Substitutions in a nanobody against a helix-turn-helix domain-containing protein

The target is a helix-turn-helix domain-containing protein: MLDFTNYPFANHLLAVVPEPEMALMAPHLKLQRLRAGELLSDSGETVKHVYFPTTAIVSMLFLMADGATAEVAAVGNEGVIGVPVLMGGATMPNRIEVRSGGYAYSMSAQIFKREFEQHGPVHKLMLLYIQALLTQIAQNALCNRHHHIVKQVSSWLLLTHDRLKSDELVVTQQLIATMLGVRREGVTEAAGKLQDAGLISMRRGHITVLDREGLEEHACECYGIVKREFRRLLLASAAEKEGATPIASPPPVYRRDRERERQVVCSGR

The starting nanobody, numbered sequentially along its chain, is: QLQLVESGGGLVQAGGSMRLSCAASRNIIDYFFGWHRQAPGKQRELVAKIVLSVTYYADSVKGRFTISRDNTKNTVYLQMNSLKVEDTAVYYCAAQEFMSTRDYWGQGTQVTVSS

Modelled complex:
Amino acid sequence: MLDFTNYPFANHLLAVVPEPEMALMAPHLKLQRLRAGELLSDSGETVKHVYFPTTAIVSMLFLMADGATAEVAAVGNEGVIGVPVLMGGATMPNRIEVRSGGYAYSMSAQIFKREFEQHGPVHKLMLLYIQALLTQIAQNALCNRHHHIVKQVSSWLLLTHDRLKSDELVVTQQLIATMLGVRREGVTEAAGKLQDAGLISMRRGHITVLDREGLEEHACECYGIVKREFRRLLLASAAEKEGATPIASPPPVYRRDRERERQVVCSGR
Amino acid sequence: QLQLVESGGGLVQAGGSMRLSCAASRNIIDYFFGWHRQAPGKQRELVAKIVLSVTYYADSVKGRFTISRDNTKNTVYLQMNSLKVEDTAVYYCAAQEFMSTRDYWGQGTQVTVSS
């Protein structure tokens, strides 16, 4: 039996699947422990399983020819890994790696694809999720080009903090630099400013969030835009089930930082 | 920080009905809710949950309990009918915000079902 009782709101996509469809999916879901650093799929590999994180955070990475890496999206309990199987591709174009250890439900990609192809509630939910995921990816690209590193680090820490139960995050400054695609020295300076402001504390391999509200004030608009888009699309799905037509929200408004001329650098520099 | 306050508990005879309320300190549109209970000497267990429009009930309460939410009053309810002595427990309201793994818990309200 799928054990929603021990994880009150396990994976949020699975939580909104209606009972008839969940009854068909549940026998194929297996709860798995994922370890930090574990490689779930290398770029170009055939997608055999989809994963619905509950407490794990999973990175979708893009590798450049010189070995530089950038995180194009992070997936937590709001999402699913393996989306290309639904879109006709048999392979993952990204490297998929566990950023933070925890649990995820897994199921056969072929079985999940068959449920998607029924064109029912799972089909609609996944199309809305894909739209939200595309927004996250686009927002990361804009943020990397137009926002100060302090704001980027702040937003990254907030999104990570949301997905973990602890205020103490197991992260290095090098990991943050790699994921944001910026120089480590810039991350060190940004994190220092946040610490001097009393918002975080740092020790080797750990960052503790001390003042979440203050950190939100230092974040760029990207943090809120991503969260609102996922919420809007999932709430729009629920409103349609009840027969209401959701009111379209305005498109996200992007602002440039005053010092937008700072250069974007490749990962590892 | 979300604060949750349960009310509506007390003493009721077996076969009776009772409604629990969980009042939230802020707008609840982005939150998922559950009712849990803990009987003396037992582990806390999920009784019911509501995630957007989707509900779940433990087998022991199906057909007798109904979870609902009123977003305009920032309140979640548990309607309990056909109560049994085995339903005696402290009942807790729990919430989690969308895209978060952090749980918020109320202090609990006692429900005692007498024979």

All structures and outcomes here are computed predictions, with no binding measured.

The first candidate combines Glu97Lys and Arg102Lys in the binder's CDR3. Glu97 only grazes the target, while Arg102 hydrogen-bonds to target His161 and Ser166 and forms a salt bridge with Asp167. Would this be a stronger or a weaker binder?

Prediction: Neither; it seems equivalent, and the starting design stays. Lys102 bonds to the backbone of target His161 and Leu164, perhaps offsetting the lost salt bridge, while Lys97 sits near the like charge of target Lys227.

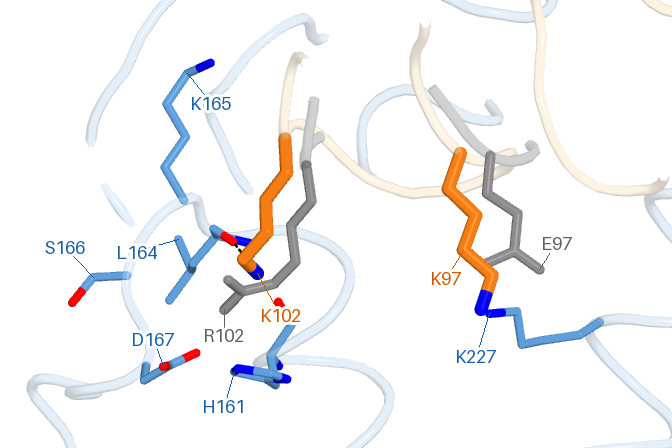
Glu97Lys and Arg102Lys, with old side chains in gray, new ones in orange, and target residues including His161, Asp167 and Lys227 in blue. Throughout, dashed lines are the polar contacts of just the one model drawn; the text follows the consensus of the predictions, so the two can differ.

Now take Glu97Lys alone, replacing a glutamate that skims target His12 and Lys227. Should we expect the binder to improve?

Prediction: No, expect no meaningful change, so Glu97 remains. The lysine lies near target Arg212 and Lys227, but may have enough freedom to ease the repulsion.

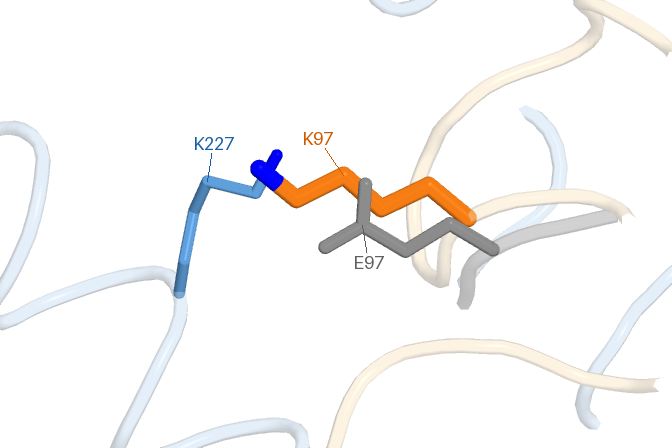
Glu97Lys beside target Lys227.

In CDR2, Val51 rests on target Ala15, and Ser53 hardly reaches target Lys241 and Glu242. Does a candidate with Val51Leu and Ser53Arg bind less well than the best design so far?

Prediction: No, it is expected to bind about as well, and neither substitution is kept. Leu51 still meets Ala15, and Arg53 leans on target Leu235, with no evident net gain.

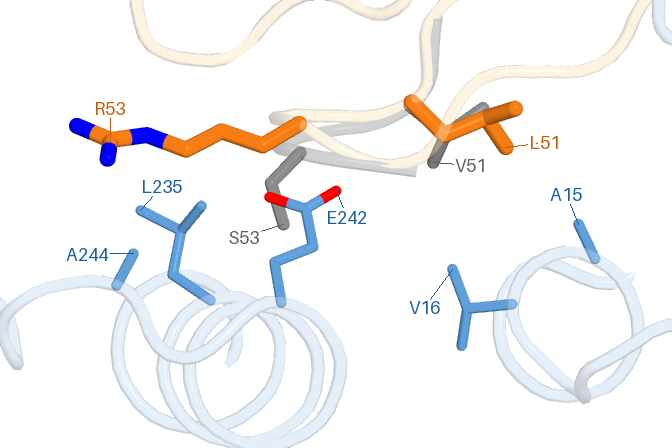
Val51Leu and Ser53Arg near target Ala15 and Leu235, with the old binder laid onto the new pose.

Ser100Thr and Thr101Ala come together in CDR3. The old hydroxyls hydrogen-bond to the target's backbone, Ser100 at Asp162 and Thr101 at Arg163 and Leu164. Does this candidate still hold onto the target as well as before?

Prediction: Yes, and even better in the model, so both are carried forward. The hydroxyl bonds go, but backbone bonds to target Asn77 and Asp162 persist. Thr100 now lies against Asp162, and Ala101 against Arg163 and Leu164. Close packing may suit this site better than hydroxyls that must shed water to bond, though neither substitution can be credited alone.

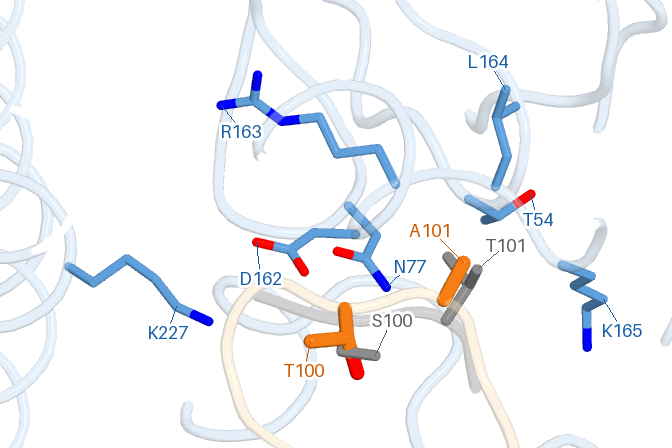
Ser100Thr and Thr101Ala with target Asn77, Asp162, Arg163 and Leu164.

Phe32, in CDR1, presses on Phe9 and His12 of a target helix. Would Phe32Thr hurt the binder's grip?

Prediction: Yes, it is predicted to weaken binding and is dropped. Thr32 scarcely reaches His12, and binder Lys62 loses its salt bridge to target Glu19. A small polar side chain probably covers this aromatic patch poorly.

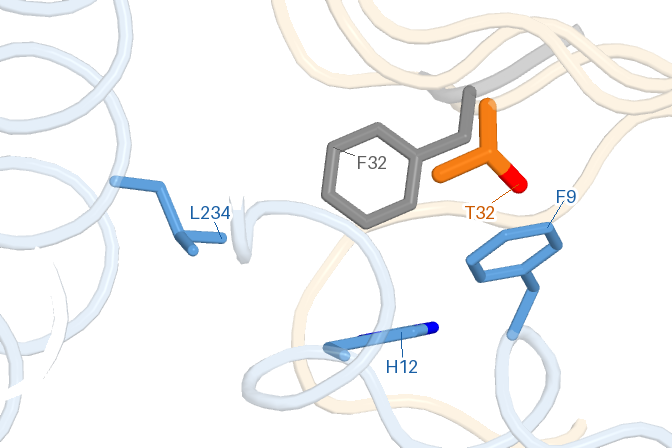
Phe32Thr with target Phe9, His12 and Leu234.

Ala95, at the base of CDR3, makes only glancing contact with target Phe9. Does Ala95Ser leave binding intact?

Prediction: Yes, modelled binding is essentially untouched, and Ala95 stays. Serine is just as marginal to Phe9, so its hydroxyl seems to add little.

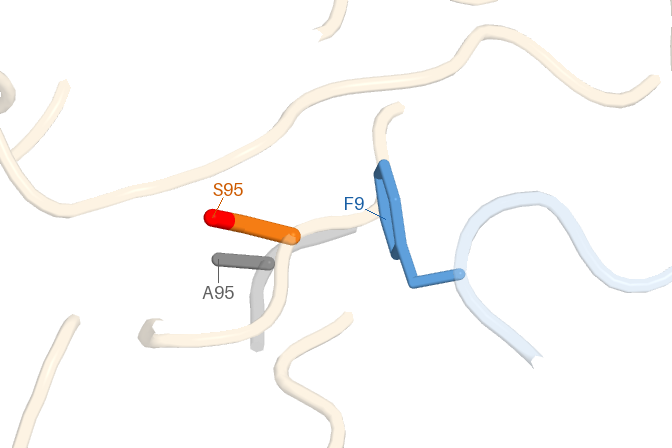
Ala95Ser beside target Phe9.

The next candidate pairs Asp30Glu with Phe33Met in CDR1. Asp30 forms a salt bridge with target Arg231, and Phe33 just brushes target Phe9. Would it be a stronger or a weaker binder?

Prediction: Neither, it seems, and the pair is set aside. Glu30 preserves the salt bridge, suggesting that either acid serves, while Met33 has no lasting contact. Other binder residues gain some packing and lose some.

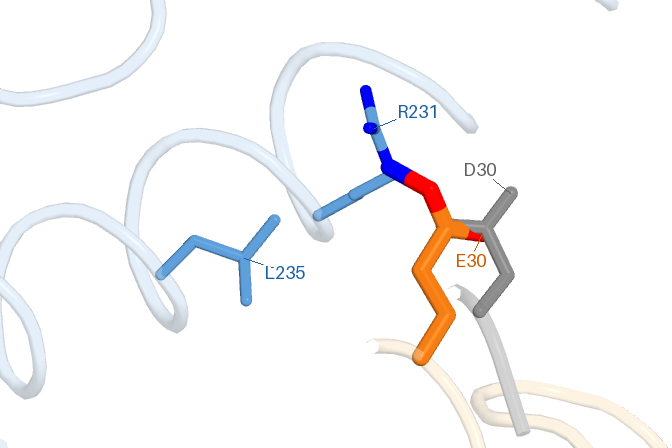
Asp30Glu with target Arg231 and Leu235.

Ser53 in CDR2 sits at the fringe of target Ala238, Lys241 and Glu242. If we introduce Ser53Tyr, should we expect an improvement?

Prediction: No, expect much the same, so serine stays. Tyrosine settles against Lys241, but contact at this edge appears to count for little.

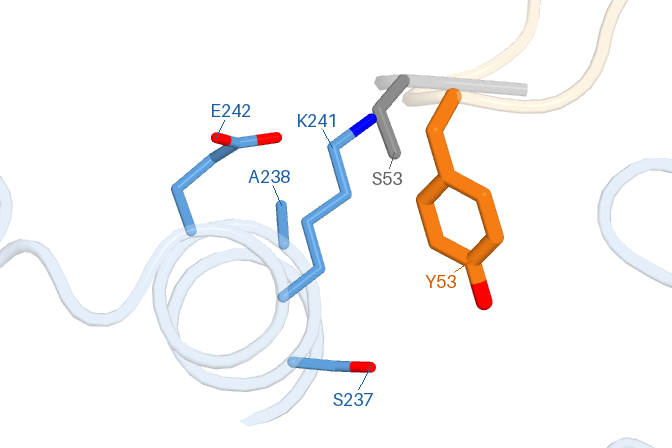
Ser53Tyr with target Ala238, Lys241 and Glu242.

Binder Ala101 pairs its backbone with that of target Asp162 and touches Arg163 and Leu164. Does Ala101Ile bind less well than the best design so far?

Prediction: No, its computed binding is about the same, and alanine is retained. Isoleucine keeps the backbone bond and also reaches target Thr55 and Lys165, but binder Asp103 loses its salt bridge to Lys165. These effects may cancel.

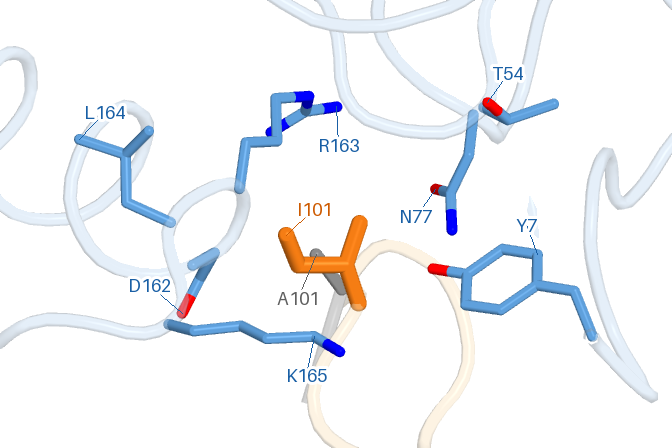
Ala101Ile with target Asp162, Arg163, Leu164 and Lys165.

Consider Phe33Met by itself, removing the CDR1 ring that brushes target Phe9. Does the binder still hold on as well as before?

Prediction: Yes, about as well in the model, and Phe33 stays. Methionine finds no steady partner and the binder shifts. Its Leu46 gains contact with target Tyr7 while its Phe32 leaves Phe9, part of an apparently even trade.

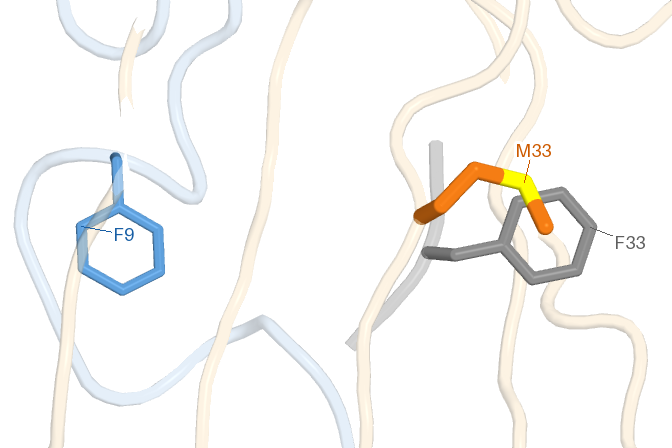
Phe33Met beside target Phe9.

Phe32Ile replaces the neighbouring CDR1 ring, which lies against target Phe9 and His12. Would it hurt the binder's grip?

Prediction: No, it is expected to improve it, and Ile32 joins the best design so far. Isoleucine holds the His12 contact as the binder shifts, bringing its framework residues His36 and Leu46 against target Phe4 and Tyr7, respectively. It may be compact enough to allow this fit while offering more nonpolar surface than threonine.

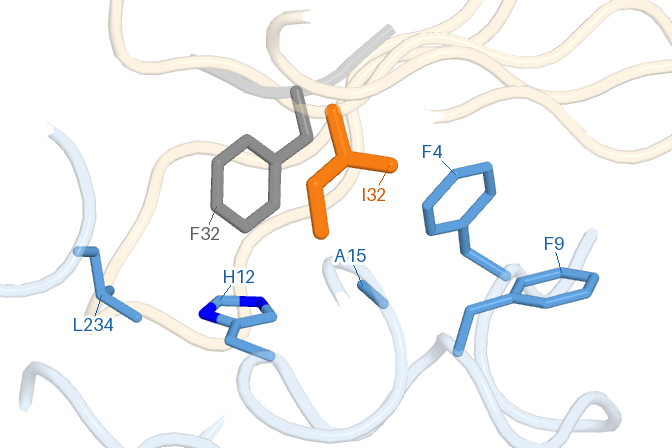
Phe32Ile with target Phe4, Phe9 and His12.

Another candidate combines Asn27His in CDR1 with Arg102Lys in CDR3. Asn27 has no consistent target contact, and in the current model Arg102 only skims target His161. Does the pair leave binding intact?

Prediction: Yes, predicted binding is essentially unchanged, and neither is adopted. His27 remains unengaged. Lys102 bonds to the backbone of target His161 and Leu164 and rests on Lys165, yet these contacts bring no clear advantage.

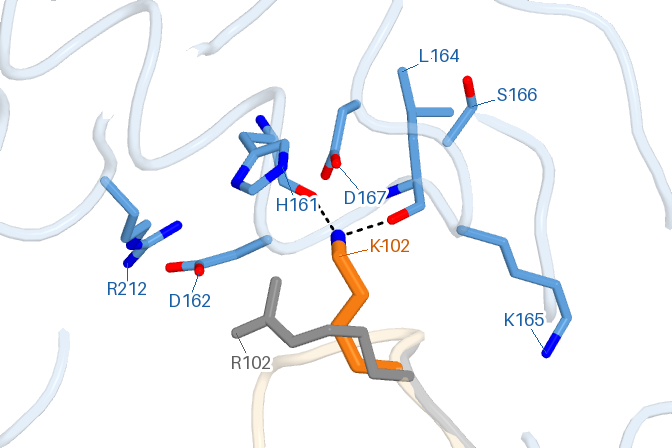
Arg102Lys with target His161, Leu164 and Lys165.

Binder Ile32 sits against target His12. Would Ile32Pro make a stronger or a weaker candidate?

Prediction: Far weaker, it seems, so isoleucine stays. Proline nearly loses touch with His12, and backbone hydrogen bonds from binder Leu46 to target Tyr7 and from binder Ala101 to target Lys165 disappear. Besides being short, proline lacks a backbone NH and may distort CDR1.

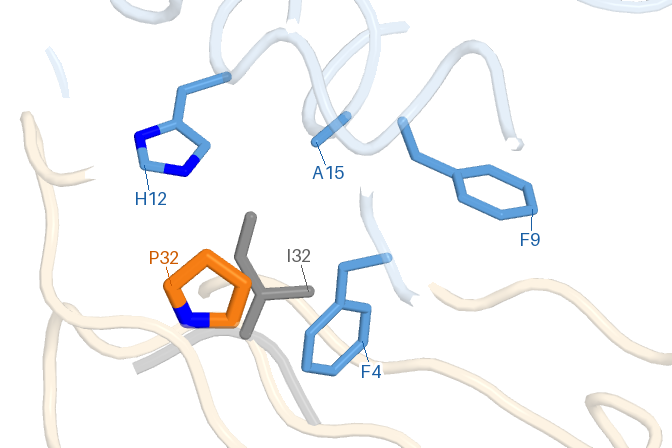
Ile32Pro with target Phe4, Phe9, His12 and Ala15.

Val51 in CDR2 contacts target Ala15 and Val16. If we introduce Val51Ala, should we expect the binder to improve?

Prediction: Yes, improvement is expected, and Ala51 is carried forward. It touches only Ala15, but binder Leu52 now reaches Val16 and binder Val54 reaches target Val17 and Pro18, although some packing elsewhere is lost. The smaller side chain may let CDR2 settle closer. Size alone is not the whole story, since leucine is tolerated here alongside Ser53Arg.

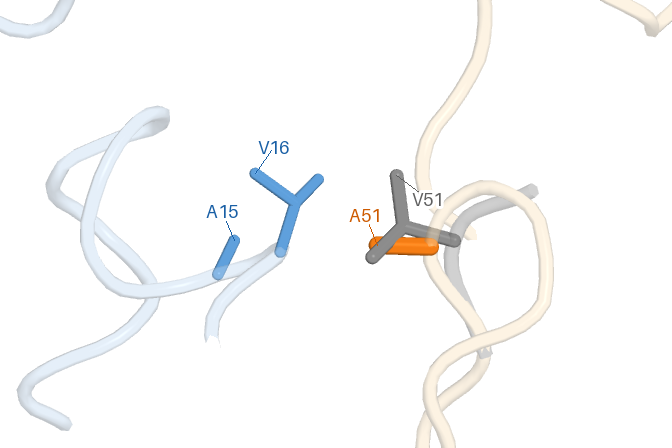
Val51Ala with target Ala15 and Val16.

Glu97Asp and Arg102Lys both preserve charge in CDR3. Glu97 grazes target His12, while Arg102 again bonds to target His161, Ser166 and Asp167. Does this candidate bind less well than the best design so far?

Prediction: Yes, it is predicted to bind less well and is not kept. Asp97 stays peripheral, and Lys102 trades those bonds for one to the backbone of target Leu164. Binder Met99 also loses its bond to His12 and its contact with target Glu78. The lost salt bridge or a rearranged loop could be responsible, but earlier pairs containing Arg102Lys are neutral, so it cannot be singled out.

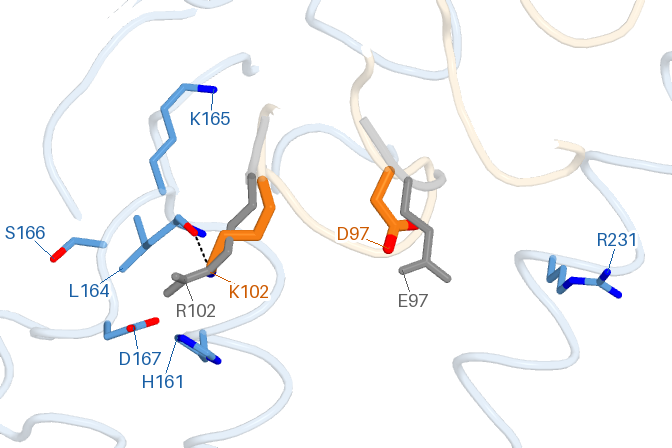
Glu97Asp and Arg102Lys with target His161, Leu164, Ser166 and Asp167.

The best design overall carries Phe32Ile, Val51Ala, Ser100Thr and Thr101Ala, and ranks far above the start, with a confidently predicted interface: QLQLVESGGGLVQAGGSMRLSCAASRNIIDYIFGWHRQAPGKQRELVAKIALSVTYYADSVKGRFTISRDNTKNTVYLQMNSLKVEDTAVYYCAAQEFMTARDYWGQGTQVTVSS

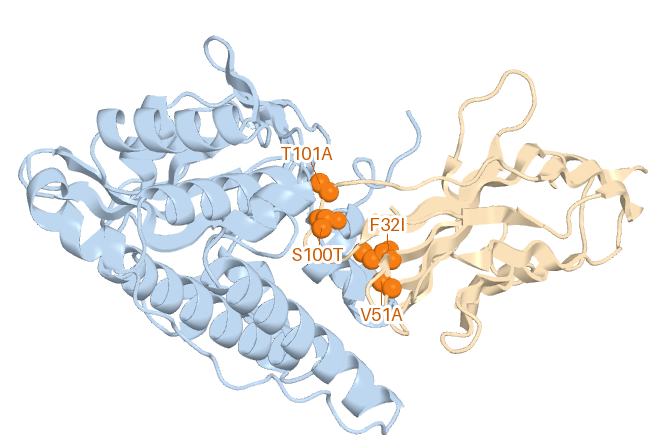
The final complex, with the target pale blue, the binder pale orange and the side chains that differ from the start as orange spheres.

The predictions favor nonpolar binder side chains against the target's helices: isoleucine at 32 on His12, alanine at 51 on Ala15, and Leu52, Val54 and Phe98 around target Val16. In CDR3, Gln96 and Met99 hydrogen-bond to target His12, and the favored Thr100 and Ala101 pair combines packing with backbone bonds to target Asn77, Asp162 and Lys165. Salt bridges complete the modelled interface, joining binder Asp30, Lys62, Arg102 and Asp103 to target Arg231, Glu19, Asp167 and Lys165, respectively.

Extra bulk at binder position 53 or 101 brings no predicted gain. The predictions argue against combining Glu97Asp with Arg102Lys, against a small polar residue such as threonine at 32, and most strongly against proline there.